The target is a DUF1905 domain-containing protein from Sulfolobaceae.

Target sequence: MEVTQLLIPGLTVHKYESKGGIYALIIPKSFTHYISKSKVWEVIVVIDGKEMNIGVRSVYRTGKDVYMLSLPKKNMENLWKRLMEEKKKIDIIVKLPEVLA

Starting minibinder sequence: MRRRERQRLFIYGDERESPEELFRRVARALRRQGYTRPLSIIITFGDDEERMRRIARGRPNSVAVVLKGVDDEALDRIVEEVVRELEELARQ

In silico complex, binder last:
């Protein structure tokens, strides 16, 4: 049996010009308690039922109890832009970090 | 040549129970049923159970279950059904 993975559903892509034009996902309030347990997560994005592993992504705090996950820019910028413009809802599966004792 | 994908169990839980606690309860129940195949357990919660079920339906070797406010006795009954579904999928 494997370690628990967490699925965070129904996210939309945002762009942050003030941070050098990065794309990111804002974590829903109900999941911030769990996502804030680590500074990094291995992230799998689910788009139309298809999984795409986007690697290890950093968690950023952007306000009181507001967290986001960065999305990779290289070779993927057009994908994120399209998803954002379409207001497409996507999901992510995050792999919980190695167990802390 | 045939590749065997890891089976997945998608759990729509209750935000009042931590994913770690829910995972431990489910893992114990699976062990009681003798399920030993590699299994990934994916937990979510929130308002959109339909979205989670759609995600599971689009994947091979996947079962989805709702575990909200479920005591250990009810959990054992649900996991027994889940194991039957997982074993049926493995035979395909």
């Amino acid at each position: 049996m494997e370690v628990t993975q967490l699925l965070i559903p129904g996210l939309t892509v945002h762009k942050y010009e003030s941070k050098g034009g990065i794309y990111a996902l804002i974590i829903p309030k109900s999941f911030t308690h769990y996502i804030s347990k680590s500074k990094v997560w291995e992230v799998i994005v689910v788009i139309d039922g298809k999984e795409m592993n986007i690697g290890v992504r950093s968690v950023y705090r952007t306000g009181k109890d507001v967290y986001m996950l960065s999305l990779p820019k290289k070779n993927m910028e057009n994908l994120w832009k399209r998803l954002m413009e379409e207001k497409k809802k996507i999901d992510i599966i995050v792999k919980l970090p190695e167990v802390l004792a | 040549m045939r590749r065997r994908e890891r089976q997945r169990l998608f759990i729509y839980g209750d935000e009042r129970e931590s994913p770690e606690e829910l995972f431990r309860r489910v893992a114990r129940a699976l062990r009681r049923q003798g399920y030993t195949r590699p299994l990934s357990i994916i937990i979510t919660f929130g308002d959109d159970e339909e979205r989670m079920r759609r995600i599971a339906r689009g994947r091979p070797n996947s079962v989805a279950v709702v575990l909200k406010g479920v005591d250990d006795e009810a959990l054992d009954r649900i996991v027994e059904e889940v194991v039957r579904e997982l074993e049926e999928l493995a035979r395909q």

All structures and outcomes described here are computed predictions, and none has been measured in an experiment.

## Variant 1: F45A

Against the target, F45A makes for a far worse predicted binder. In the parent sequence, the best design so far, F45 sits on the binder's second strand and rests its ring against target residues S30, F31 and Y34. Alanine leaves only a methyl group to cover this largely aromatic helical patch, and the binder can no longer be placed with confidence. The lost ring packing is the likely cause, and F45 stays.

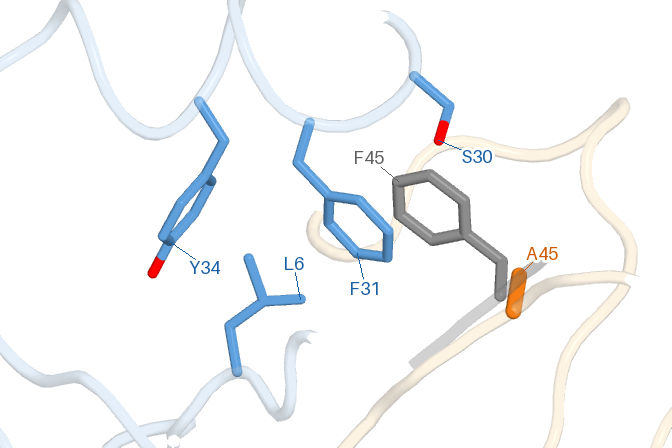
F45A is shown with the old side chain in gray, the new one in orange, and target residues L6, S30, F31 and Y34 in blue. The close-ups each come from a single predicted structure, whose polar contacts are dashed; the text goes by what most predictions agree on, which may be fewer bonds.

## Variant 2: T44F

With T44F, predicted affinity falls far below that of the parent sequence. Binder T44, also on the second strand, lies against target L7 and hydrogen bonds to its backbone. With phenylalanine, no reliable binding mode emerges. The ring has no hydroxyl to offer and may be too large to fit so near the target's strand, so threonine is kept.

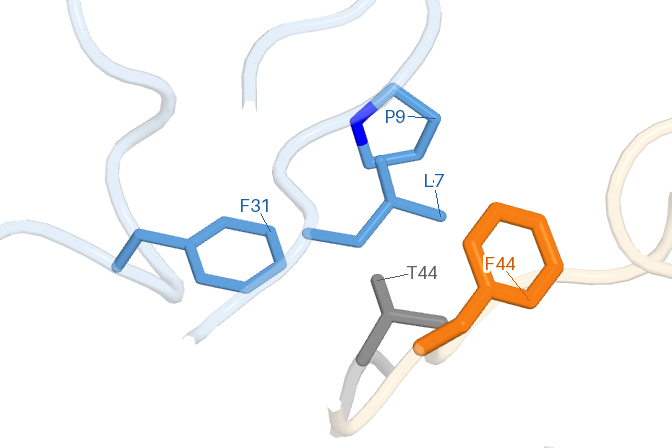
T44F is shown with target residues L7, P9 and F31.

## Variant 3: S18V

Of the parent sequence and the S18V variant, the better predicted binder is the parent, by a wide margin. Binder S18 lies in the loop before the first helix and only grazes target Y34, yet valine leaves the docking uncertain. So faint a contact does not explain the result. Serine often caps the start of a helix, a structural role that valine could not fill.

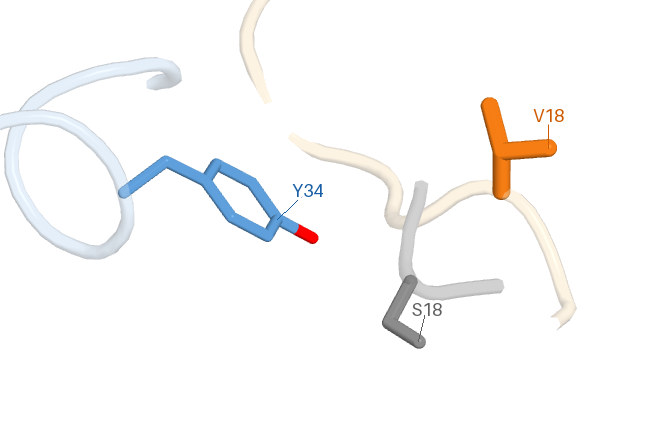
The S18V variant is laid onto the parent's pose, beside target Y34.

## Variant 4: R6H

R6H makes for an essentially unchanged binder in the prediction. The binder's loop residue R6 forms a salt bridge with target E2, whereas the shorter, mostly neutral histidine finds no lasting partner. Binder F10 also loses its packing against target L7. Both contacts appear dispensable here, but the substitution brings no gain and is not carried forward.

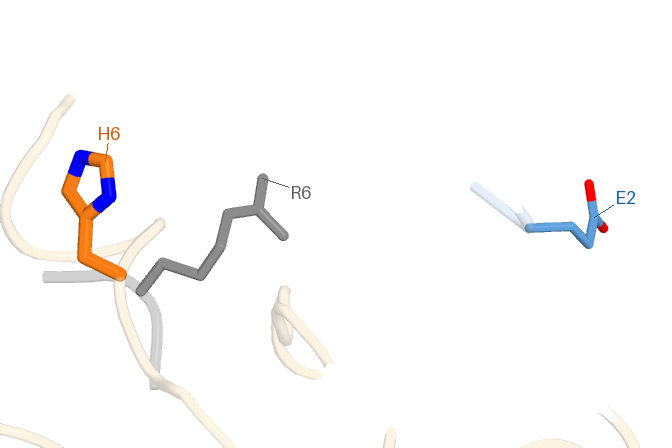
R6H is shown with target E2.

## Variant 5: F45L

Modelled affinity is diminished by F45L relative to the parent sequence. Where phenylalanine covers target S30, F31 and Y34, leucine merely brushes F31. Hydrophobicity alone seems insufficient for this patch, which probably needs the reach and flat face of a ring. The parent keeps F45.

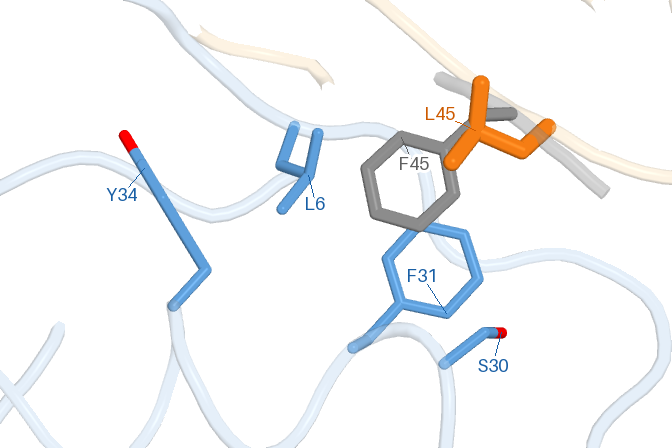
F45L is shown with target residues L6, S30, F31 and Y34.

## Variant 6: I42W

Between the parent sequence and the I42W variant, the prediction strongly favors the parent. I42, on the binder's second strand, nestles against Q5 and L7 of the target's strand. Tryptophan is hydrophobic too, but it yields no dependable complex, which suggests that its large, rigid ring system does not fit the space.

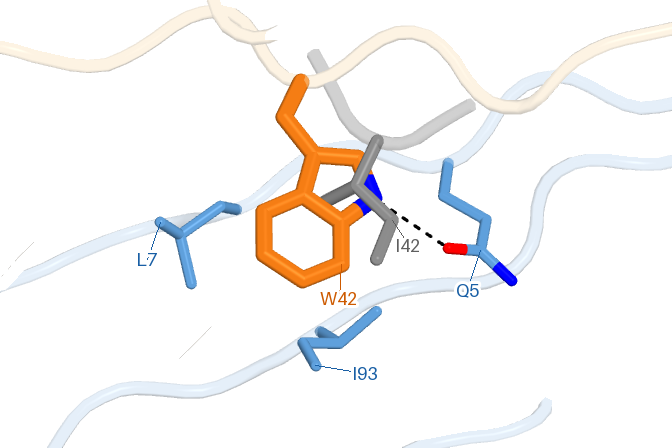
I42W is shown with target residues Q5, L7 and I93.

## Variant 7: I42T

Against the target, I42T is expected to make a far worse binder. Threonine keeps the branched shape of isoleucine but is smaller and more polar, and the packing against target Q5 and L7 gives way to an uncertain placement. Taken with I42W, this suggests that both size and nonpolar character matter. I42 is retained.

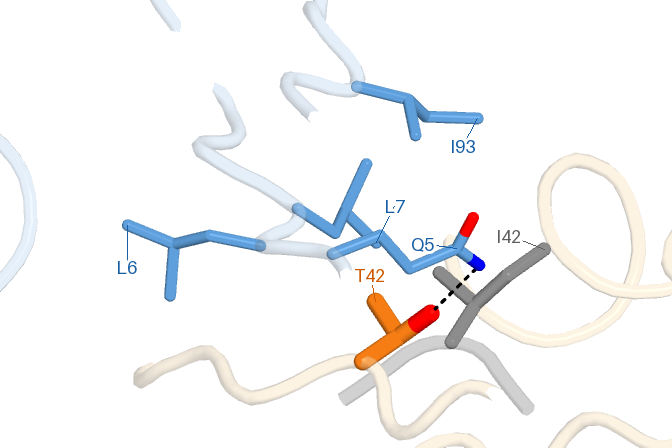
I42T is shown with target residues Q5, L6, L7 and I93.

## Variant 8: S40D

With S40D, predicted affinity improves over the parent sequence. On the binder's second strand, S40 makes only glancing contact with target E2, and D40 makes similarly light contact with target Q5. Elsewhere, binder R51 stops packing against target K89.

These contacts do not account for the gain. One possibility is that a short carboxylate is well placed to approach the amide of target Q5. S40D is carried forward, and this variant becomes the parent sequence.

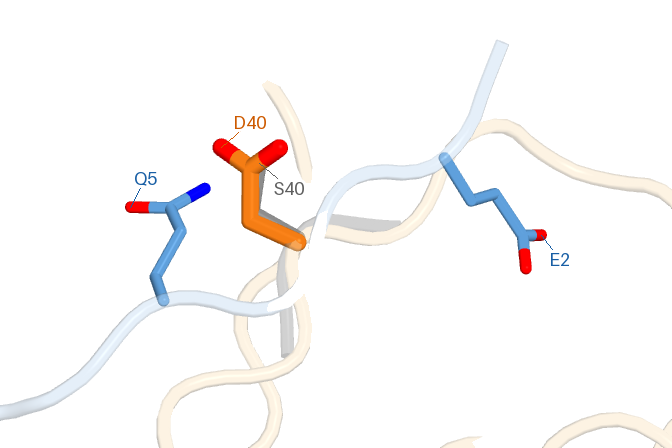
S40D is shown with target residues E2 and Q5.

## Variant 9: I41S

Of the new parent sequence and its I41S variant, the parent is by far the better predicted binder. Binder I41 pairs with target Q5 through backbone hydrogen bonding, which serine could in principle preserve, yet the variant has no well-defined position on the target. Isoleucine favors strand structure and may also support the binder's core, so the damage is plausibly to the fold that presents this backbone.

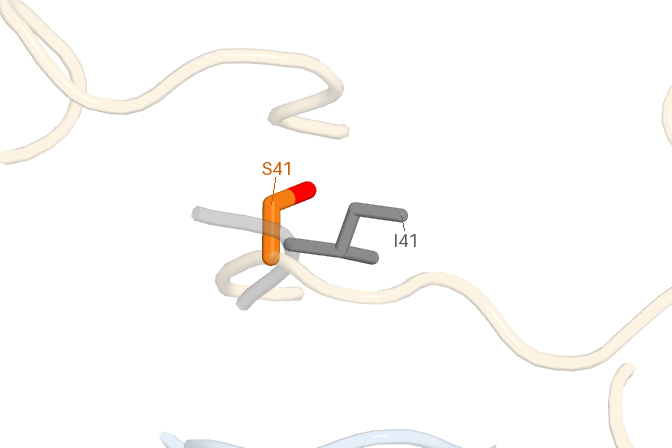
I41S is shown alone, with no target residue near enough to be drawn.

## Variant 10: I42E

I42E makes for a much worse binder in the model. In the current parent, I42 packs against target Q5, L7 and I93. Glutamate would bring a charge into this mostly nonpolar site, where shedding its water is costly, and no convincing complex forms. Bulky, polar and charged replacements all fare badly, pointing to a need for a medium-sized hydrophobic side chain.

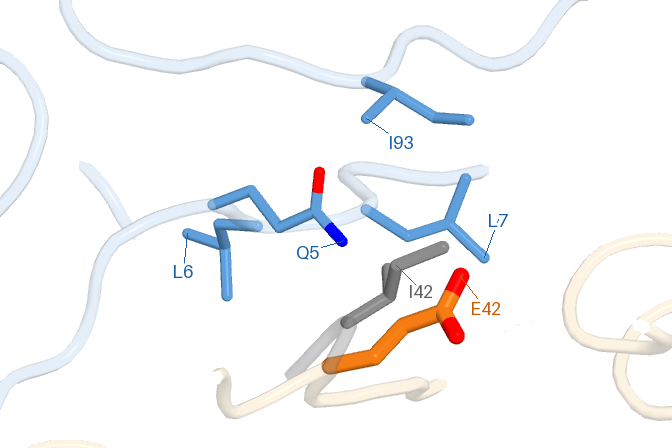
I42E is shown with target residues Q5, L6, L7 and I93.

## Variant 11: F45M

Computed affinity drops with F45M compared with the parent sequence. Methionine still packs against target F31 but gives up the contacts that phenylalanine makes with S30 and Y34. Like leucine, it seems to cover too little of the helical patch, and it is not adopted.

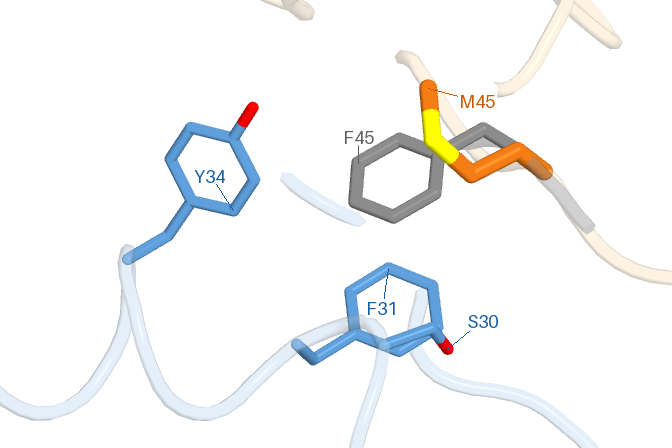
F45M is shown with target residues S30, F31 and Y34.

## Variant 12: F23E

Of the parent sequence and the F23E variant, neither is predicted to bind better. F23, on the binder's first helix, leans on target loop residues E2 and T4. Glutamate instead hydrogen bonds to the side chain and backbone of T4. The polar contacts apparently make up for the lost packing, so this site accepts quite different chemistries. With no advantage to the change, F23 remains.

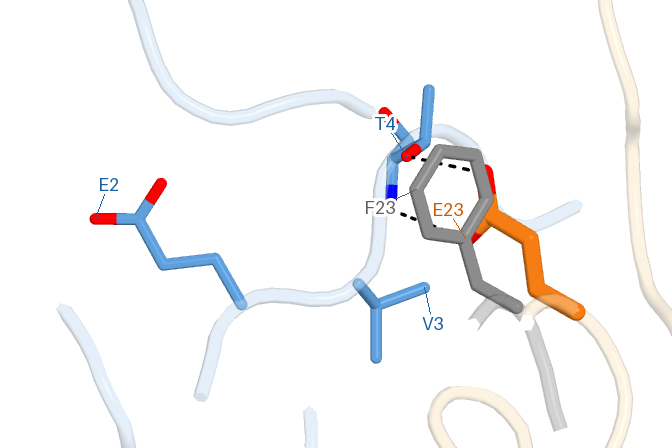
F23E is shown with target residues E2, V3 and T4.

## Variant 13: D40Q

Against the target, D40Q makes for a worse predicted binder. Binder D40 only skims target Q5, while glutamine both hydrogen bonds to it and packs against it. Farther along the strand, however, binder F45 loses its contact with target S30. The longer side chain may shift the strand, or the negative charge may matter in itself. A richer set of local contacts need not improve a design, and D40 stays.

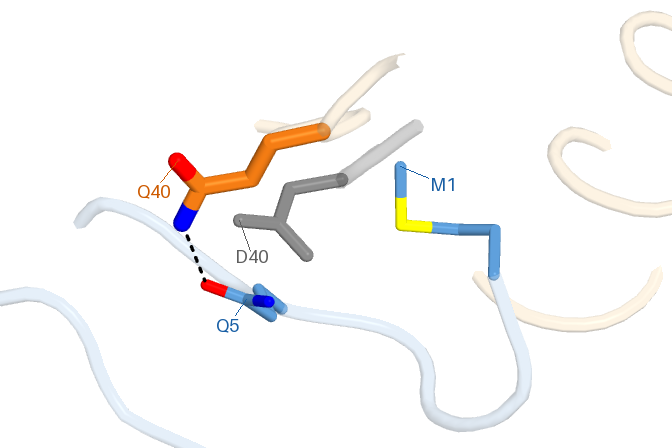
D40Q is shown with target residues M1 and Q5.

## Variant 14: E20D

E20D raises predicted affinity above that of the parent sequence. On the binder's first helix, E20 forms a salt bridge with target K37. Aspartate keeps that bridge, adds hydrogen bonds to target T4 and Y34, and packs against Y34. Being one methylene shorter, it seems to hold the same charge where it can engage the target's loop and helix together. E20D joins S40D in the parent sequence.

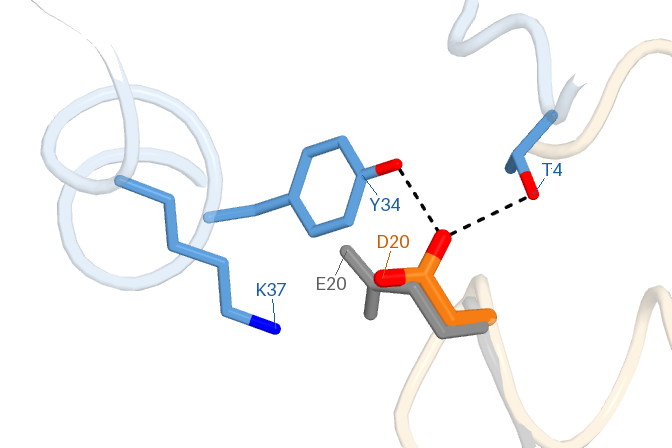
E20D is shown with target residues T4, Y34 and K37.

## Variant 15: D20S

Between the updated parent sequence and the D20S variant, the parent is expected to bind far better. Serine loses the aspartate's interactions with target T4, Y34 and K37 and touches target L100 instead. Binder P19 also loses contact with target L6, and binder F23 with target E2 and V3. Binder F45 gains packing against target Y34, but evidently not enough to compensate. The carboxylate appears to anchor the first helix, and D20 is kept.

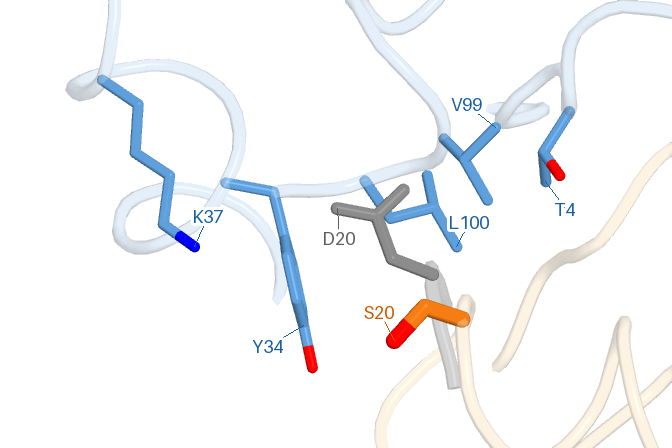
D20S is shown with target residues T4, Y34, K37, V99 and L100.

## Variant 16: I43K

I43K makes for a weaker binder in the prediction. On the binder's second strand, lysine preserves the backbone hydrogen bonds that I43 makes with target Q5 and L7. The losses appear on the first helix, where D20 no longer hydrogen bonds to or packs against target Y34, and F23 parts from target V3. The isoleucine side chain may help seat that helix against the target, and it remains in the parent.

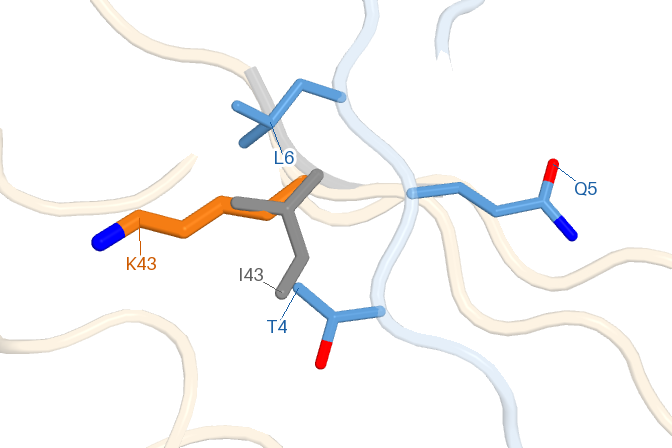
I43K is shown with target residues T4, Q5 and L6.

## Variant 17: R31F

With R31F, predicted affinity stays about level with the parent sequence. At this position on the binder's first helix, neither arginine nor phenylalanine makes a persistent contact with the target. That probably explains why so large a chemical change matters so little. The substitution is not carried forward.

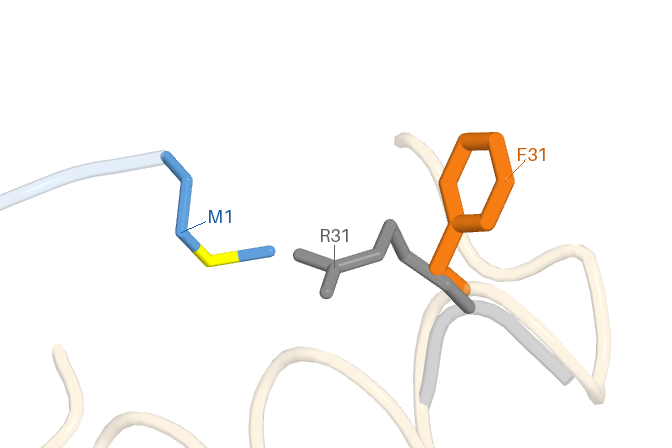
R31F is shown with target M1.

## Variant 18: F45L on the S40D/E20D parent

Of the parent sequence and its F45L variant, the better predicted binder is the parent, by a large margin. Here binder F45 packs against target S30 and F31, and leucine again makes only marginal contact with F31. The penalty is greater than in the starting design, although the contacts do not show why. The two aspartates clearly do not make the ring dispensable.

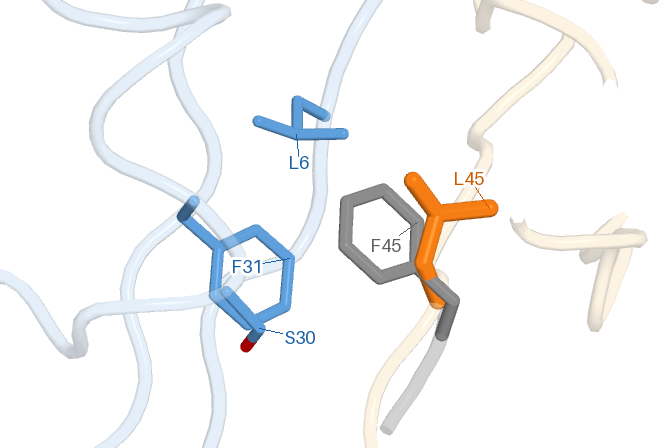
F45L in the S40D/E20D background is shown with target residues L6, S30 and F31.

## The final design

The best design overall is E20D/S40D, which is predicted to bind far better than the starting sequence and has a confidently modelled interface.

Final sequence: MRRRERQRLFIYGDERESPDELFRRVARALRRQGYTRPLDIIITFGDDEERMRRIARGRPNSVAVVLKGVDDEALDRIVEEVVRELEELARQ

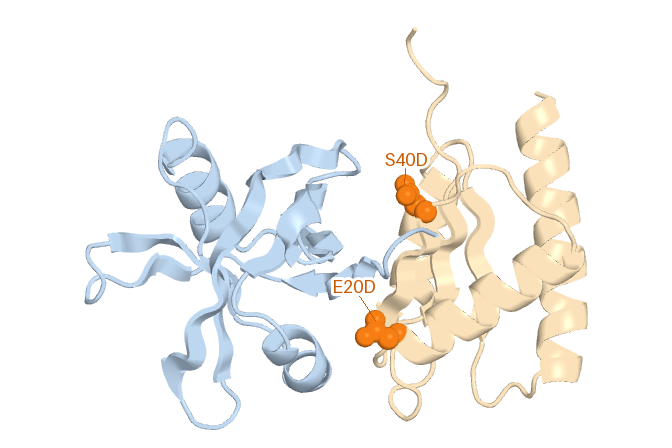
The whole final complex is shown with the target in pale blue, the binder in pale orange, and the side chains changed by E20D/S40D as orange spheres.

## What this target wants from a binder

The predictions favor a binder strand that pairs with the target's strand at Q5 and L7, as the backbone of binder I43 does. Along it, they favor isoleucine at position 42 to meet target Q5, L7 and I93, threonine at 44 to bond with the backbone of target L7, and phenylalanine at 45 to cover target S30 and F31. Isoleucines at 41 and 43 also matter, probably as structural support.

Short acidic side chains are favored at binder positions 20 and 40. D20 links target T4, Y34 and K37, and in the final complex D40 hydrogen bonds to and packs against target Q5. Around them, binder P19 rests on target L6 and Y34, binder R8 and R59 form salt bridges with target E51, and binder R51 pairs with target D91, though no variant tests these residues directly. Binder positions 6, 23 and 31 each tolerate the one replacement tried.

The predictions argue against removing the ring at binder position 45, adding a bulky ring at 42 or 44, or putting polar or charged residues at 41 through 43. They also disfavor trading the aspartates for the neutral residues tried, and replacing S18 with valine, even though that serine hardly meets the target.